User: The target is the addiction module toxin RelE from the Parcubacteria group.

Target sequence: MASVKWSGSALQDLEKLDKVIGKRIVEKVGWLEQNFFDIVPERLHRDLRDLYKLRVGDYRAVYSVNQGLIIIEKVGHRRDIYK

Starting nanobody, numbered sequentially along the chain: EVQLVESGGGLVQPGGSLRLSCAASGFTLSNSDVIGWVRRAPGKGEELVARLILIIDATSYADSVKGRFTISADISKNTAYLQMNSLRVEDTAVYYCAKQDMSYFSTRINADYWGQGTLVTVSS

Predicted complex (target, then binder):
């Protein structure tokens, strides 16, 4: 089972979201923590090898991975996540 | 000195209510904290009965206490609470407050800090 940690930036993003959406994202991150070693992570962008995305409806959690540690780096609507 | 201090336990009859408090000392509760109440009863081991994710104000409860217990926090008083209503004999346990920072660990309670516990006895 992987370990998950939230960056300060991701926590700020989460705080700004609608509460219902925020809960769904946190629940999906919990799912990622439990299942990380059983899935193929989806890259955020072809040129950004160290960043991955987790899809939650129209929202995304962007994360990095280092030796089994997952760091949630950014959270946002799919239209805004590259900014 | 960093610590959590539980209070509010005691003896109560079935159907009664108690409010447990968990006062943080030596640090300030923040939006990045996850607060949990864990109980230990003979024969059942440890059970996470309530969890509060402060940054999104999200709560969850064990099925055994859902609808009867309410977790809350008052950041201005640096204190978390567990309101326990409609208490049953099987709620008898030592109740521990636990805290974890999301910026270091997952949203699951692998607590950075634990209190000393407060005994709740539900008996006729």

Reply: All structures and binding effects here are predictions, not measurements.

User: What does S106→H in the binder's CDR3 do in the first round?

Reply: Predicted binding is about the same, so the parent sequence stays. Histidine keeps the hydrogen bond to target E33 but loses the backbone pairing with target V4. New contacts from binder Y104 and T107 may compensate.

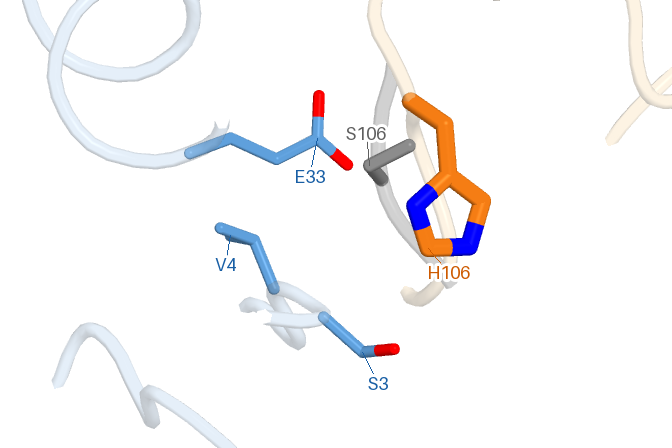
S106→H near target S3, V4 and E33, with the old side chain gray, the new one orange and target residues blue. The close-ups each come from a single predicted structure, whose polar contacts are dashed; a bond that most other predictions lack is treated as absent in the text.

User: How about S106→Y with T107→I?

Reply: The pair weakens predicted binding and is dropped. In the parent sequence, S106 bonds to target V4 and E33, and T107 rests on target V26. The variant has no reliable pose, so contacts cannot explain the loss.

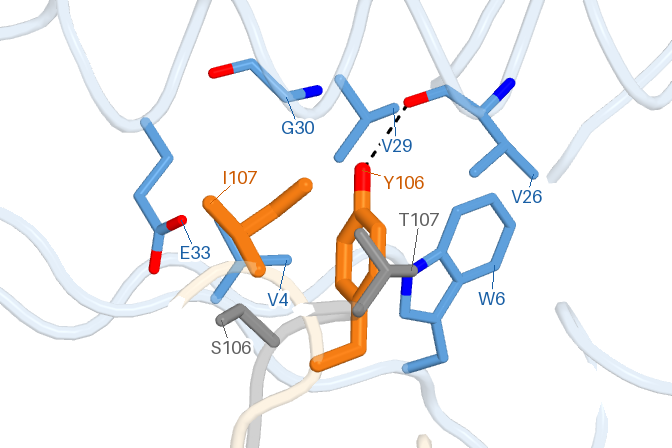
S106→Y and T107→I near target V4, V26, G30 and E33.

User: And I55→F in CDR2?

Reply: Predicted binding is weaker. Isoleucine sits against L11 and E15 on a helical stretch of the target. An aromatic ring may be too bulky there, though the variant's placement is too uncertain to tell.

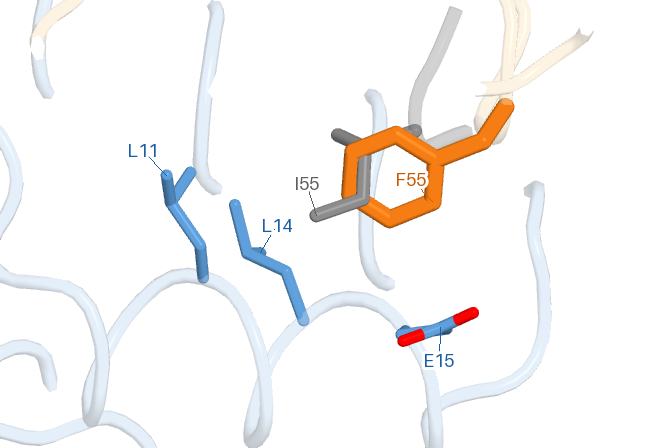
I55→F beside target L11, L14 and E15.

User: What happens with S103→Q in CDR3?

Reply: Predicted binding becomes much stronger, and the edit enters the parent sequence. Serine only grazes target K5, W6 and L11, whereas glutamine lies against K5 and forms a backbone-to-backbone hydrogen bond with W6. Its longer side chain may settle the loop along this target strand. Binder Y104 also gains contact with target K5, and binder T107 with target G30 and Q34, but those contacts bring no net benefit in the first round.

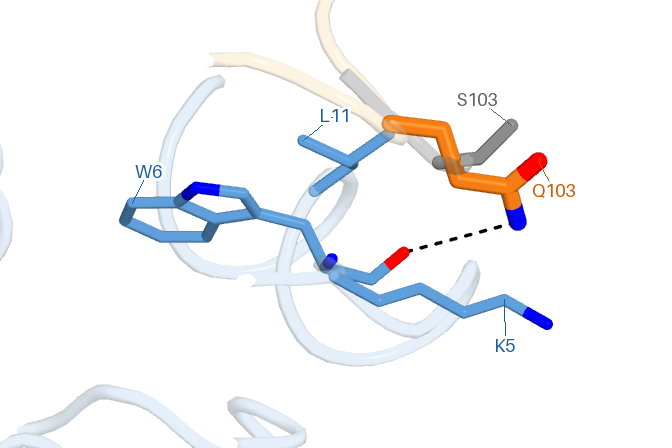
S103→Q beside target K5, W6 and L11.

User: What does S106→T do on that background?

Reply: It gives weaker predicted binding, so serine stays. The hydrogen bond to target E33 survives, but binder F105 loses contact with target V26. Threonine's extra methyl group may nudge the loop out of position.

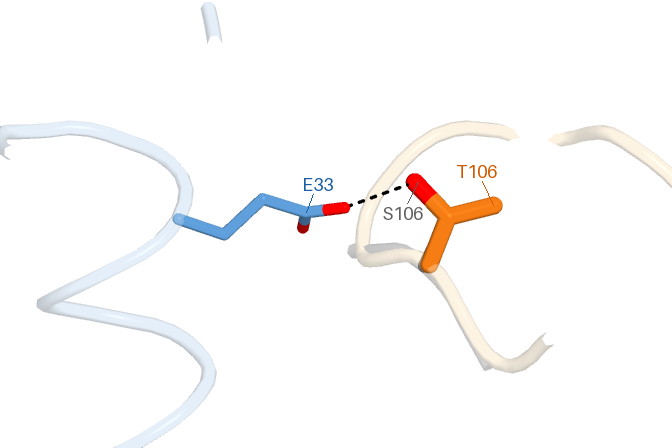
S106→T beside target E33.

User: And R108→N, further along CDR3?

Reply: Predicted binding weakens. Both side chains only brush target M1, so the contacts offer no clear reason.

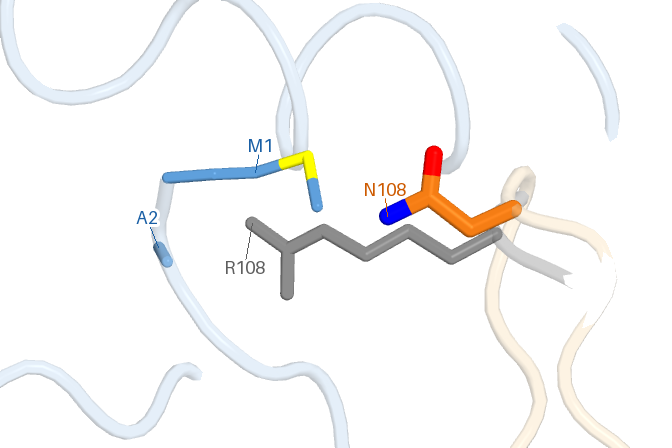
R108→N near target M1 and A2.

User: What about N31→D in CDR1 together with T107→N?

Reply: Predicted binding is much weaker, and neither edit is kept. In the parent sequence, N31 hydrogen-bonds to target E15, while T107 fits against target G30 and Q34 and bonds to E33 and Q34. Aspartate could repel E15, and asparagine may fit the helix less well. Without a dependable pose, the two effects cannot be separated.

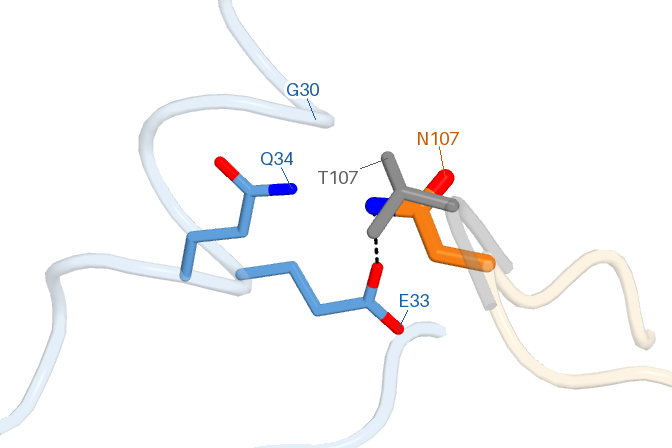
T107→N near target G30, E33 and Q34.

User: How do I55→L and M102→L fare together?

Reply: They make predicted binding weaker. In CDR3, M102 spans target W6, L11 and V26, whereas leucine reaches only L11. Binder position 55 trades target L11 for L14 and loses its backbone bond to target K19. The contacts of binder N31 with target E15 and binder I56 with target K23 also go, although binder I53 gains target V26. Side-chain shape seems to matter beyond hydrophobicity, but either edit could be responsible.

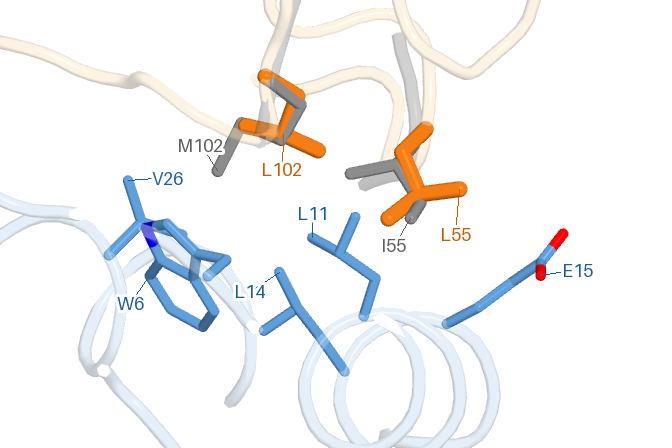
I55→L and M102→L among target W6, L11, L14, E15 and V26.

User: What about Q103→S with Y104→D?

Reply: The result is weaker predicted binding. Serine keeps the backbone bond to target W6, and aspartate forms a salt bridge with target K5, but both positions stop packing against that lysine. The charge pair apparently cannot replace what glutamine and tyrosine provide together.

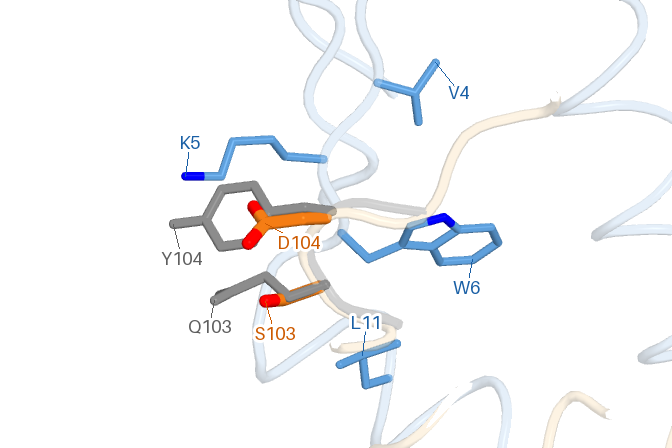
Q103→S and Y104→D near target V4, K5, W6 and L11.

User: And I56→V in CDR2 with D101→S in CDR3?

Reply: Predicted binding is stronger, and both edits join the parent sequence. The smaller valine touches the same target residues as isoleucine: L14, G22, K23 and V26. Binder position 101 has no stable target contact either way. Binder I55 gains target L14, while binder T59 and F105 lose contacts with target K23 and V26, respectively. A closer CDR2 fit or the removal of a loop charge might help, but neither edit is tested alone.

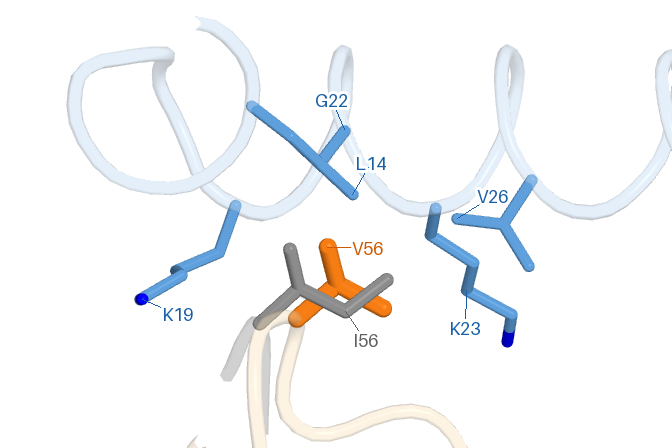
I56→V among target L14, G22, K23 and V26.

User: What does N31→S do?

Reply: It leaves predicted binding essentially unchanged, and N31 stays. Serine also hydrogen-bonds to target E15, suggesting that either small, neutral donor can serve.

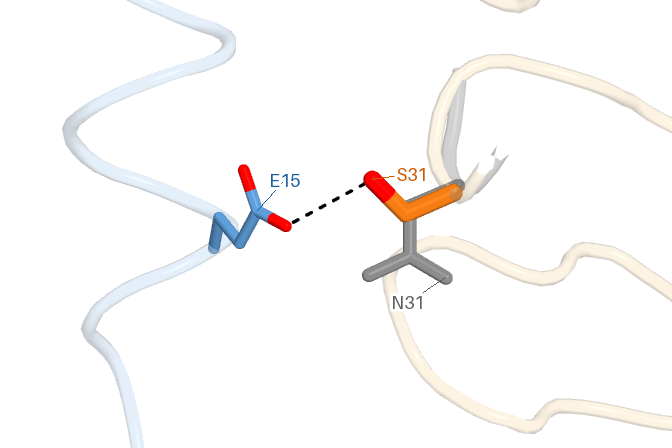
N31→S beside target E15.

User: How about Y104→P?

Reply: Predicted binding is far weaker. Proline still touches target K5, but the pose shifts. Binder Q103 loses its hold on target K5 and W6, while binder M102 takes over the backbone pairing with W6 and leaves target V26. Proline's constrained backbone may misalign the loop with the strand.

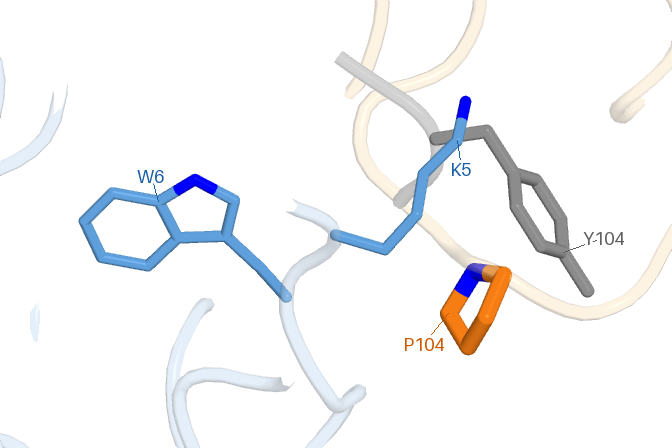
Y104→P near target K5 and W6, with the old binder laid onto the new pose.

User: And Y104→L?

Reply: This also makes predicted binding much weaker. Leucine maintains contact with target K5, but binder Q103 no longer packs there. With both proline and leucine faring poorly, tyrosine's broad aromatic side chain may be what supports this arrangement.

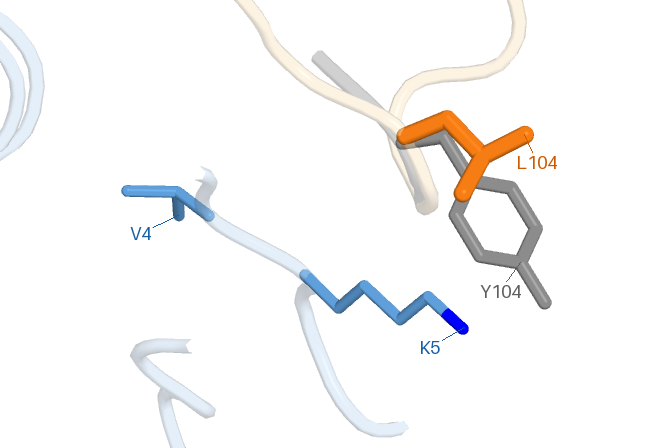
Y104→L near target V4 and K5.

User: What happens with I53→P in CDR2?

Reply: Predicted binding weakens sharply. Isoleucine only skims target V26, and proline makes no lasting contact. Binder T107 loses its bond to target Q34, while binder A58 and R108 gain contacts with target V26 and S3, respectively. These changes hardly explain so large a loss; proline may distort CDR2.

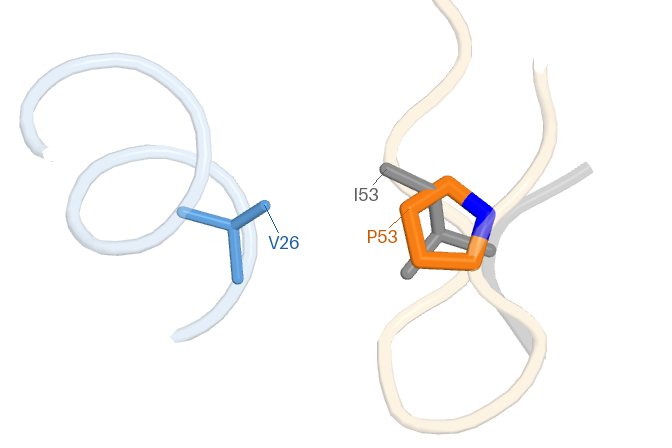
I53→P near target V26.

User: What about R108→W?

Reply: Much weaker predicted binding follows. Arginine rests against target M1 in the current parent sequence, whereas tryptophan finds no stable partner. Binder M102 also loses target V26, and binder Q103 loses target K5 and W6, suggesting a disturbance that spreads through CDR3.

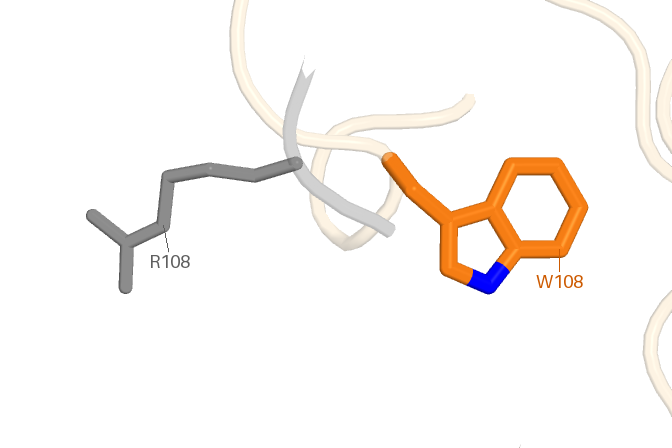
R108→W, with the old binder laid onto the new pose and no target residue close enough to draw.

User: And its neighbor, I109→F?

Reply: Predicted binding strengthens, so F109 is carried forward. Neither side chain touches the target consistently, which points to an indirect effect on loop shape. Binder F105 gains a backbone hydrogen bond to target W6, and binder S106 now meets target V4, while binder T107 gives up some interactions with target E33 and Q34.

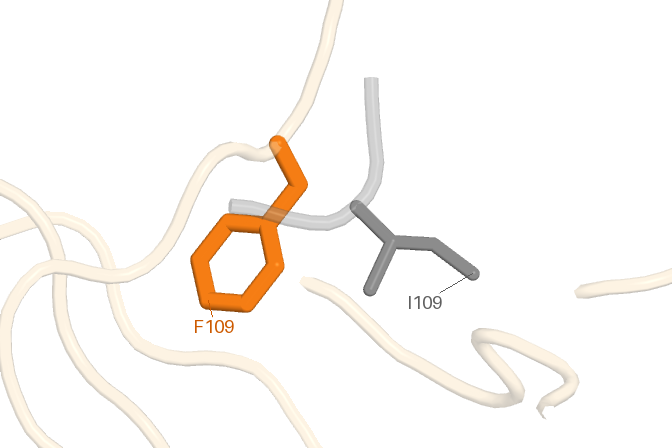
I109→F, with the old binder laid onto the new pose and no target residue near enough to show.

User: What does F105→V do?

Reply: It leaves predicted binding far weaker. The backbone bond to target W6 disappears, valine only grazes target V4 and K5, and binder M102 loses target V26. The large ring may hold the loop in a shape that valine cannot support.

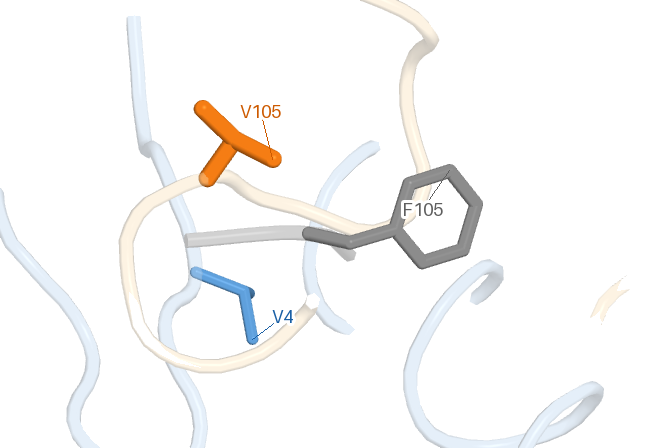
F105→V near target V4, with the old binder laid onto the new pose.

User: How does N31→D fare alone?

Reply: Predicted binding is weaker, so asparagine stays. A hydrogen bond to target E15 gives way to a negative charge beside that glutamate, which probably repels it. Binder F105 loses its bond to target W6 and binder S106 its contact with target V4, although binder T107 regains interactions with target E33 and Q34.

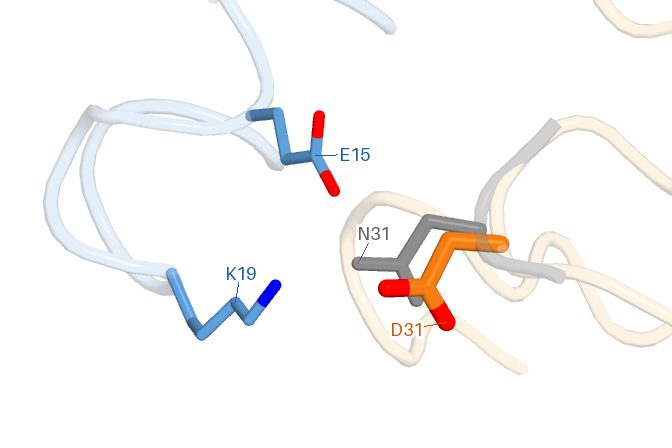
N31→D near target E15 and K19.

User: Which design is best overall, and what does this target want from a binder?

Reply: The best carries I56→V, D101→S, S103→Q and I109→F, and its predicted binding is much stronger than the starting nanobody's.

Its sequence: EVQLVESGGGLVQPGGSLRLSCAASGFTLSNSDVIGWVRRAPGKGEELVARLILIVDATSYADSVKGRFTISADISKNTAYLQMNSLRVEDTAVYYCAKQSMQYFSTRFNADYWGQGTLVTVSS

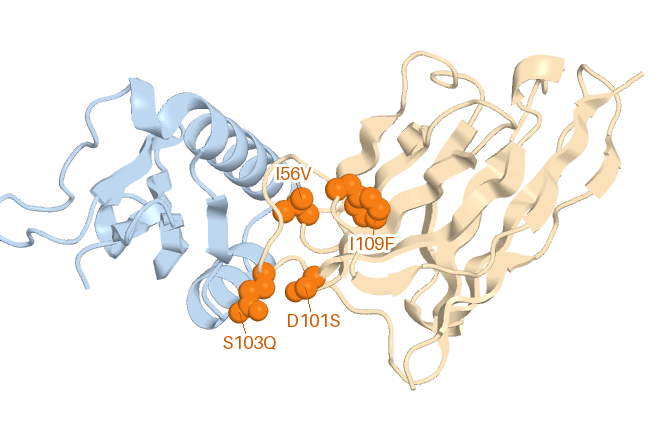
The whole final complex, with the target pale blue, the binder pale orange and side chains that differ from the start as orange spheres.

Along the target strand from V4 to W6, the predictions favor a CDR3 that combines backbone hydrogen bonds with side-chain packing. That means glutamine at 103 and tyrosine at 104 against target K5, followed by phenylalanine at 105. Small hydroxyl-bearing residues at binder 106 and 107 suit target E33, though histidine at 106 is tolerated in the starting design.

On the target's helical surface from L11 to V26, they favor branched hydrophobic residues, binder I55 and V56, with flexible binder M102 bridging to target W6. Binder position 31 does best with a neutral hydrogen-bond donor facing target E15. Binder I53, R108 and F109 appear worth keeping despite little direct contact.

In the binder, the predictions argue against a negative charge at 31, proline at 53 or 104, phenylalanine at 55, threonine at 106, and replacing the aromatic rings at 104 and 105 with smaller aliphatic side chains.